The target was a HAD family hydrolase from Deinococcus, with the sequence: MDPEPLSRPLLVLDLDEALWLGQEDPGAPAGVRFRLRPHLGTFLERALQSYDLAVWTAATEDWMMAGLAAINEATGIDVASRAFFLWHRTRCTPTRNEWGELEWHKPARKFKARWIQRRYPQGRILVIDDRASNYATGYGHLVKVSEWQGDPQDEELLLLAEYLTLIAGVPNFRCLEKRGWRSQVKARL

The starting binder was a 119-residue nanobody, with the sequence: QVQLVESGGGLVQAGGSLRLSCAASGSTSSYFSLGWYRQAPGKQRELVATIRSFGPPKYADSVKGRFTISRDNAKNTVYLQMNSLKPEDTAVYYCRHKQFSKYDSTEYWGQGTQVTVSS

This is the structural model for those sequences.
Amino acid sequence: MDPEPLSRPLLVLDLDEALWLGQEDPGAPAGVRFRLRPHLGTFLERALQSYDLAVWTAATEDWMMAGLAAINEATGIDVASRAFFLWHRTRCTPTRNEWGELEWHKPARKFKARWIQRRYPQGRILVIDDRASNYATGYGHLVKVSEWQGDPQDEELLLLAEYLTLIAGVPNFRCLEKRGWRSQVKARL
Amino acid sequence: QVQLVESGGGLVQAGGSLRLSCAASGSTSSYFSLGWYRQAPGKQRELVATIRSFGPPKYADSVKGRFTISRDNAKNTVYLQMNSLKPEDTAVYYCRHKQFSKYDSTEYWGQGTQVTVSS
Repeated sequence: MDPEPLSRPLLVLDLDEALWLGQEDPGAPAGVRFRLRPHLGTFLERALQSYDLAVWTAATEDWMMAGLAAINEATGIDVASRAFFLWHRTRCTPTRNEWGELEWHKPARKFKARWIQRRYPQGRILVIDDRASNYATGYGHLVKVSEWQGDPQDEELLLLAEYLTLIAGVPNFRCLEKRGWRSQVKARL
Repeated sequence: QVQLVESGGGLVQAGGSLRLSCAASGSTSSYFSLGWYRQAPGKQRELVATIRSFGPPKYADSVKGRFTISRDNAKNTVYLQMNSLKPEDTAVYYCRHKQFSKYDSTEYWGQGTQVTVSS
């Protein structure tokens, strides 16, 4: 008997320094301005063609929601309402690194919850994060992106959109070598 | 520390109007939402209206069209204009100021102001 067709994969997005920079701005209504990484709208449109979305940030819920509202205002894409889940700091594990600094890790075992596994097999969950240490126990899920520091010429999200399109049909993302993904995309172009 | 002081409550006949004010003082920073909640005797505190740092104001269904929330950033004050008041609007009204940063979020509440609507 033929196997069932692959369901849509889940793309779990990091936010700060991956999709935007949140900056203090005393002139803004909330005292904060969210600068969006270049090509974010195009990236989200392309990702939605093949992936369901979710969010996992180490920031507070309020910070997450304010930034997602800024995305909706700028792009017309309401990530907050589309996301399968919106996880924030309360789902992270606080850990101290070798210098004693507090870090907020994202334990991938939380993807094993039955309500997630009903729709998304483990091999069909992909995570985007600028910090690999966040997924120390879940490397196989990770596509690591560069930390965005405000360069308006940044093209990371365009390259990432190409890569996500290329791999969308792979049955088990955890079997792919993803550390060299940019080179794979650039060689194809 | 943020301190919130509500004013403008009182006794009013049905069909009347009141304007509540909530002045914030102390260490204020960015905010996520400012809002009004109310609690009638024996009931849970419920949302009346909120205004966020983004998006339009939101209202409980029971007050839509009658109540208007607004803010004055220069005075750090939020207002609730209550028109066409009904006896079921009788409650203690609380101001809430929710502030955020990337890694912390804190709620502040006022002491409440009584609104009583007589039939």

The site on the target comprised helical residues Asp62, Trp63, Ala66 and Arg89, strand residues Val32 and Phe34, and loop residues Asp16, Glu17, Pro29 to Gly31, Ala58 to Thr60 and Arg131. Residues were numbered sequentially along each chain, not by an antibody convention. Nothing was measured: all structures and effects on binding were computed predictions. Each mutant was compared with its parent sequence, the best design up to that point. The first parent was the starting nanobody, which could not be placed reliably on the target.

Changing tyrosine 103 to lysine, in CDR3, was predicted to make the nanobody a looser binder. The substitution exchanged an aromatic ring for a flexible, positively charged chain. Neither version had a dependable placement, so no contact could explain the loss, and tyrosine was kept.

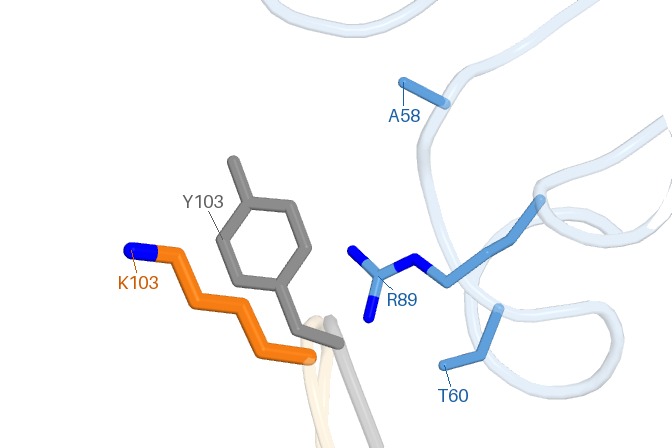
Tyrosine 103 to lysine, with the old side chain in gray, the new one in orange, and target Ala58, Thr60 and Arg89 in blue. These views use one predicted model apiece and draw its polar contacts as dashes; some don't hold up in repeat predictions, and the text doesn't count them.

Serine 33 to asparagine in CDR1, paired with serine 53 to phenylalanine in CDR2, was a predicted winner for binding. A defined complex now emerged, in which binder Asn33 hydrogen-bonded to target Asp62 and binder Phe53 rested against target Ala30. An amide can donate a hydrogen bond to a carboxylate, and a phenyl ring can cover a small nonpolar patch, so either substitution may have helped. This mutant became the parent sequence.

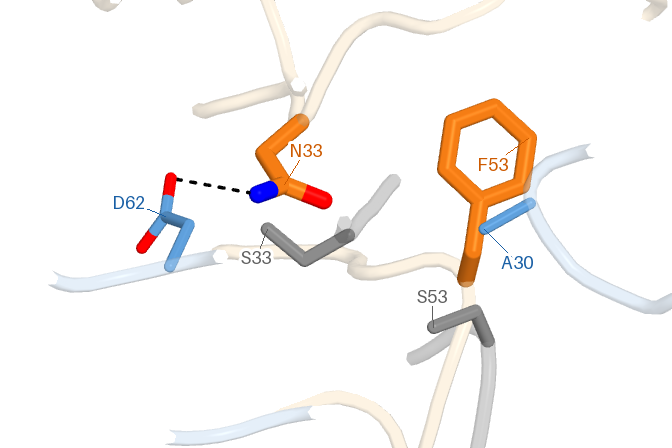
Serine 33 to asparagine and serine 53 to phenylalanine, with target Ala30 and Asp62.

The next mutant combined phenylalanine 100 to histidine with aspartate 104 to asparagine, and the computed outcome was a steep decline. In the parent's CDR3, Phe100 lay among target Ala30, Val32, Asp62, Trp63 and Ala66, whereas Asp104 only grazed target Thr60. The mutant had no reliable placement. A polar imidazole plausibly suited that largely nonpolar pocket poorly, although the substitutions were not separated.

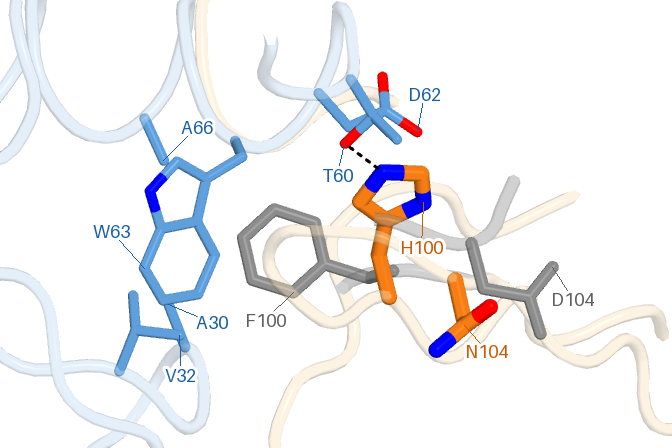
Phenylalanine 100 to histidine and aspartate 104 to asparagine, with target Ala30, Val32, Thr60, Asp62, Trp63 and Ala66.

With phenylalanine 54 to tyrosine, serine 101 to asparagine and serine 105 to glutamate, predicted recognition of the target was far poorer. Phe54, in CDR2, had contacted target Met65 and Ala66. In CDR3, Ser101 had made a backbone hydrogen bond to target Thr60, against which binder Ser105 also lay. No clear binding mode remained, perhaps because the added bulk and polarity were hard to accommodate.

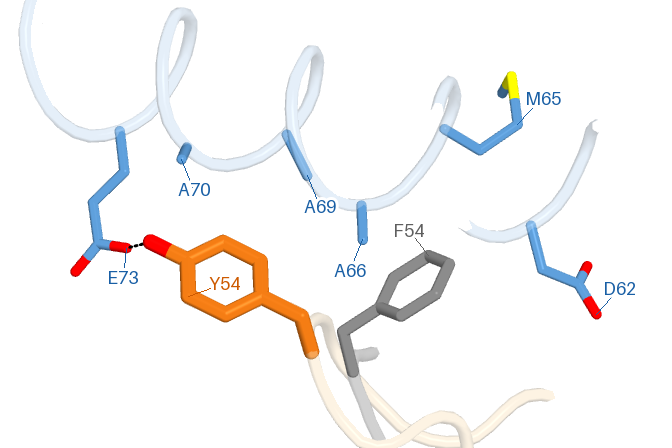
Phenylalanine 54 to tyrosine, with target residues including Asp62, Met65 and Ala66.

Phenylalanine 53 to methionine, lysine 102 to asparagine and tyrosine 103 to glutamine were together expected to give a much looser binder. The parent's Lys102, in CDR3, had formed salt bridges with target Asp16 and Glu17, which a neutral amide could not reproduce. The rings that had met target Ala30 and Arg89 were also removed. Any of these losses might explain why the complex was no longer well defined.

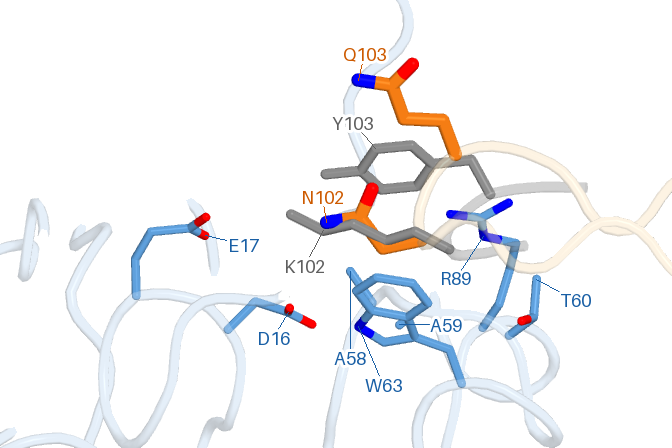
Lysine 102 to asparagine and tyrosine 103 to glutamine, with target residues including Asp16, Glu17 and Arg89.

Lysine 102 to arginine was a predicted winner by a wide margin and was carried forward. Like lysine, arginine paired with target Asp16 and Glu17, lay against Asp16 and Trp63, and shared a backbone-to-backbone hydrogen bond with Thr60. Elsewhere, binder Phe54 gained contact with target Pro29. The flat guanidinium group may have fitted better in this background, but such similar contacts did not explain the size of the gain.

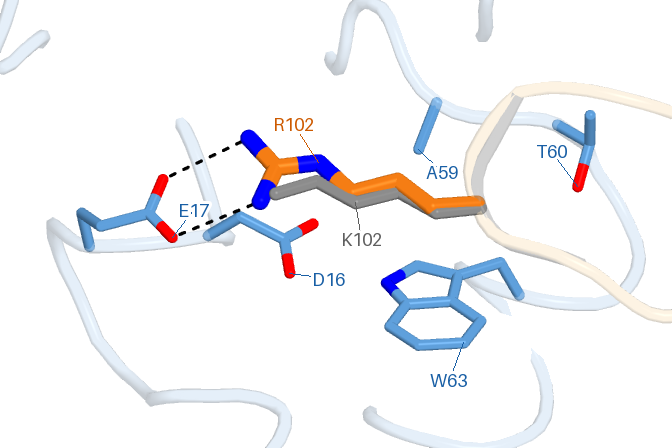
Lysine 102 to arginine, with target Asp16, Glu17, Ala59, Thr60 and Trp63.

Tyrosine 31 to leucine, asparagine 33 to tyrosine and arginine 102 to histidine were then introduced, and modelled binding declined sharply. Tyr31, in CDR1, had covered target Ala30 and Gly31, and binder Asn33 had bonded to target Asp62. The mutant could not be positioned with confidence. Histidine, short and mostly uncharged, was probably a poor partner for target Asp16 and Glu17, though the CDR1 substitutions may have contributed.

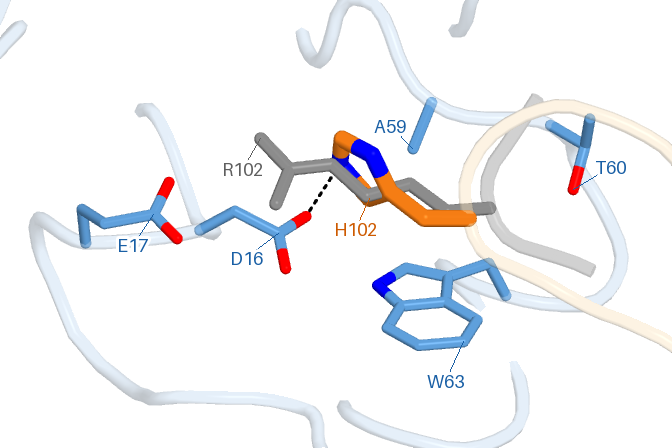
Arginine 102 to histidine, with target residues including Asp16, Glu17 and Trp63.

In the mutant carrying arginine 52 to threonine, phenylalanine 54 to leucine and arginine 102 to lysine, computed recognition was much poorer. Binder position 52, in CDR2, had no lasting contact in either form. Binder Leu54 kept target Ala66 but lost Pro29 and Phe34, while Lys102 kept the salt bridge to target Glu17 but not that to Asp16. Binder Phe53 gained target Ala66, and binder Phe100 shifted from target Ala30 to Val32. Reduced nonpolar coverage and less complete charge pairing were both plausible causes.

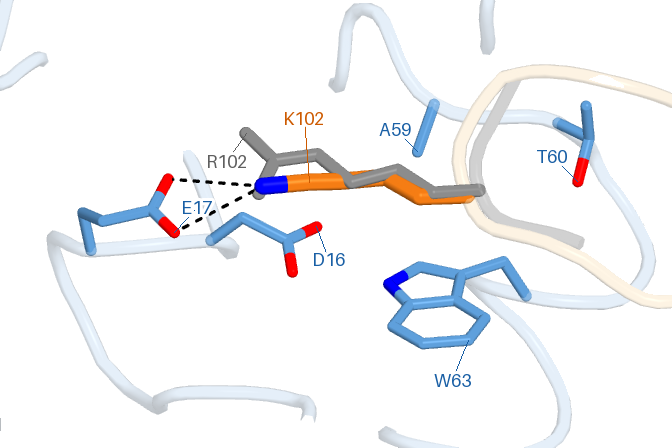
Arginine 102 to lysine, with target Asp16, Glu17, Ala59, Thr60 and Trp63.

Lysine 98 to methionine, in CDR3, was predicted to loosen binding greatly. The lysine had formed a salt bridge with target Asp62, and the mutant had no settled position on the target. Because methionine is of similar size but uncharged, the result suggested that the charge was what mattered.

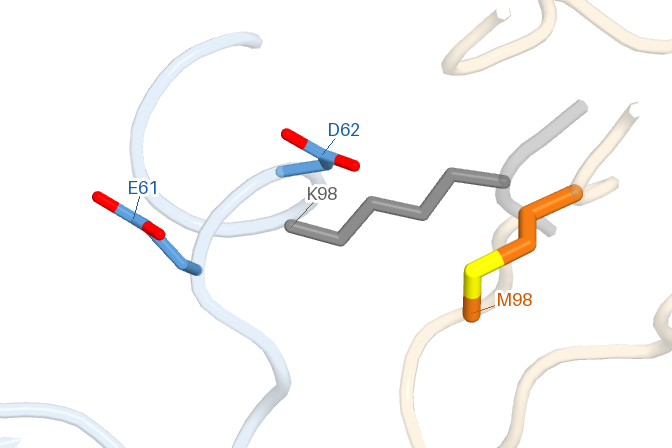
Lysine 98 to methionine, with target Glu61 and Asp62.

Serine 30 to asparagine, in CDR1, came out as a loser for predicted binding and was not retained. Neither side chain touched the target consistently, so the contacts offered no explanation.

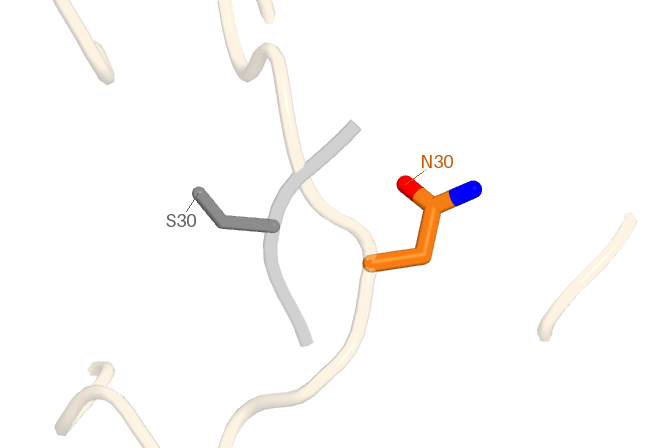
Serine 30 to asparagine, with the old binder laid onto the new pose and no target residue near enough to draw.

A further mutant changed asparagine 33 to arginine, and the predicted outcome was a large decline. The hydrogen bond to target Asp62 became a salt bridge. Meanwhile, binder Phe54 exchanged target Pro29 for Ala69, and binder Phe100 gained target Val32. The longer side chain may have displaced the neighbouring packing, while adding little at an aspartate already paired with binder Lys98 in the parent.

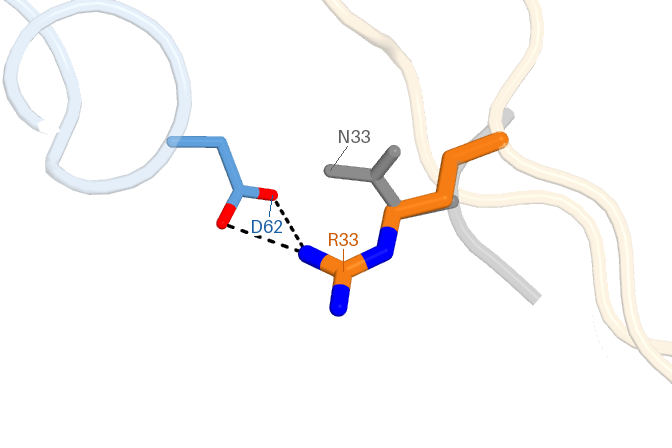
Asparagine 33 to arginine, with target Asp62.

With serine 30 to asparagine, arginine 52 to asparagine and glutamine 99 to valine, one in each CDR, modelled recognition was better. None of these positions made persistent contact with the target before or after, so any effect was presumably indirect. Since Asn30 alone had been unfavorable, the benefit may have come from the other substitutions or from the combination. All three entered the parent sequence.

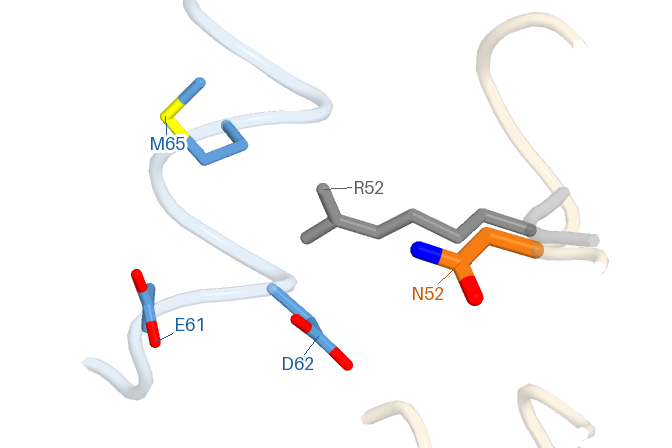
Arginine 52 to asparagine, with target Glu61, Asp62 and Met65.

On this parent, arginine 102 to lysine was predicted to make binding neither appreciably tighter nor looser. Lysine preserved the contacts with target Asp16, Glu17, Thr60 and Trp63 and avoided arginine's close approach to the like-charged target Arg131. Binder Tyr103 also gained target Ala59. Arginine was retained, but its earlier advantage appeared to depend on the surrounding sequence.

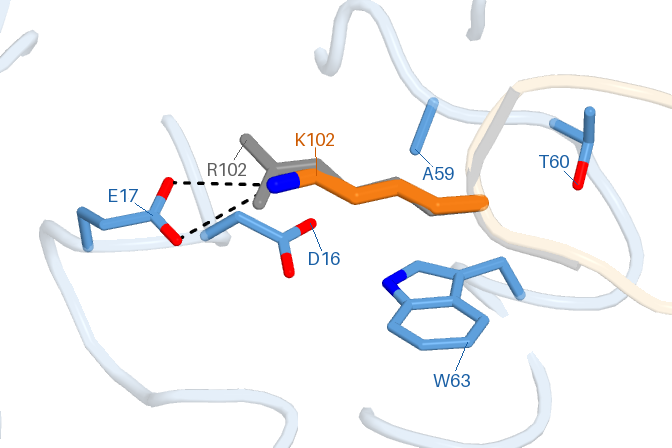
Arginine 102 to lysine, with target residues including Asp16, Glu17 and Thr60.

Arginine 102 to lysine combined with serine 105 to tyrosine was a heavy loser for predicted binding. No trustworthy arrangement of the complex was found. As lysine alone had been about neutral, tyrosine was the likely cause, perhaps because its ring could not fit where serine had rested on target Thr60.

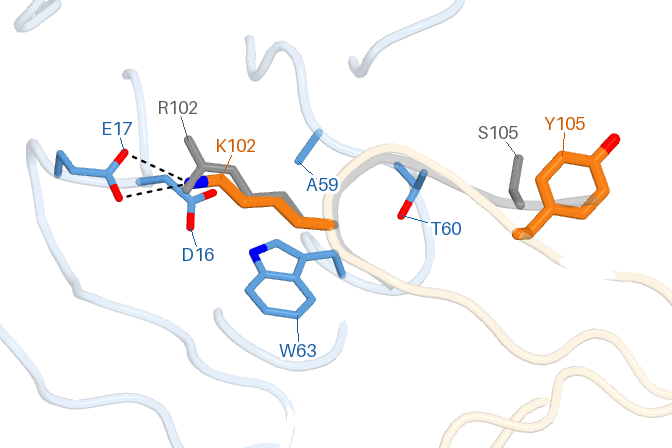
Arginine 102 to lysine and serine 105 to tyrosine, with target residues including Asp16, Glu17 and Thr60.

Serine 105 to lysine was made alone, and computed binding fell steeply. Where serine had sat closely against target Thr60, lysine only brushed Thr60 and Thr90. A new backbone hydrogen bond from binder Tyr103 to target Arg89 did not compensate. Together with the glutamate and tyrosine mutants, this suggested that position 105 needed a small side chain.

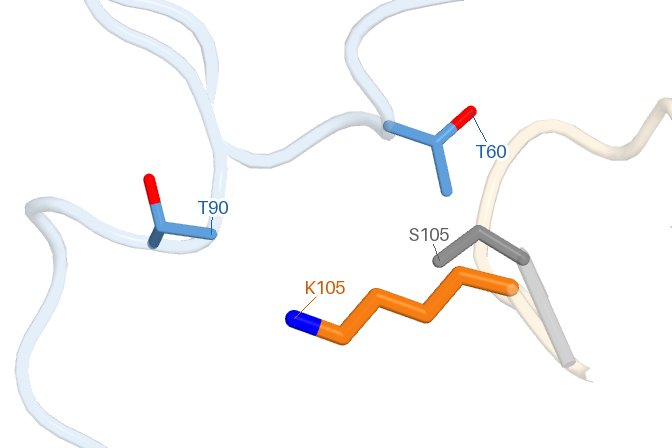
Serine 105 to lysine, with target Thr60 and Thr90.

In the lysine 98 to aspartate mutant, predicted recognition was far poorer. The salt bridge to target Asp62 disappeared, and the aspartate, shorter and of the same charge as that residue, found no stable partner on the target. As with methionine, loss of the positive charge was the simplest explanation.

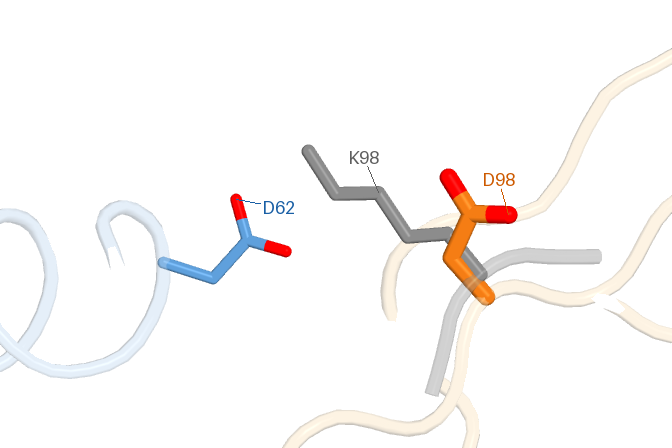
Lysine 98 to aspartate, with target Asp62.

The best design overall carried serine 30 to asparagine, serine 33 to asparagine, arginine 52 to asparagine, serine 53 to phenylalanine, glutamine 99 to valine and lysine 102 to arginine. It had a confidently modelled interface and was predicted to bind far better than the starting nanobody. Its sequence was: QVQLVESGGGLVQAGGSLRLSCAASGSTSNYFNLGWYRQAPGKQRELVATINFFGPPKYADSVKGRFTISRDNAKNTVYLQMNSLKPEDTAVYYCRHKVFSRYDSTEYWGQGTQVTVSS

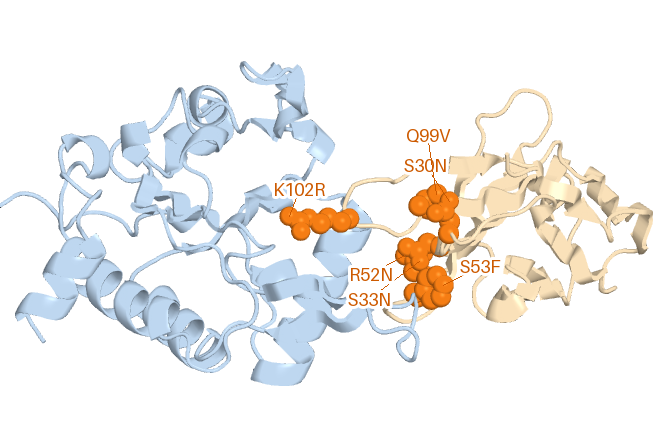
The whole final complex, with the target in pale blue, the binder in pale orange, and side chains that differ from the start as orange spheres.

Taken together, the predictions favored a binder that met the target's acidic residues with well-placed positive charges. These were lysine at binder position 98, facing target Asp62, and arginine at 102, facing target Asp16 and Glu17, although lysine served about equally well at 102 in the final background. At binder position 33, a compact hydrogen-bond donor to target Asp62 was preferred to a long, charged arginine.

Around these polar contacts, the favored design placed aromatic rings: Tyr31 on target Ala30, Phe53 on target Pro29 and Ala30, Phe54 on target Phe34 and Ala66, Phe100 among target Ala30, Asp62, Trp63 and Ala66, and Tyr103 on target Arg89. Most were altered only in combination, so their individual importance remained uncertain. CDR3 also ran closely along target Thr60, through backbone hydrogen bonds from Ser101 and Arg102 and the packing of Ser105. The predictions argued against removing the positive charge at binder position 98 or 102, against enlarging position 105, and, more tentatively, against replacing the interface rings with smaller or more polar side chains.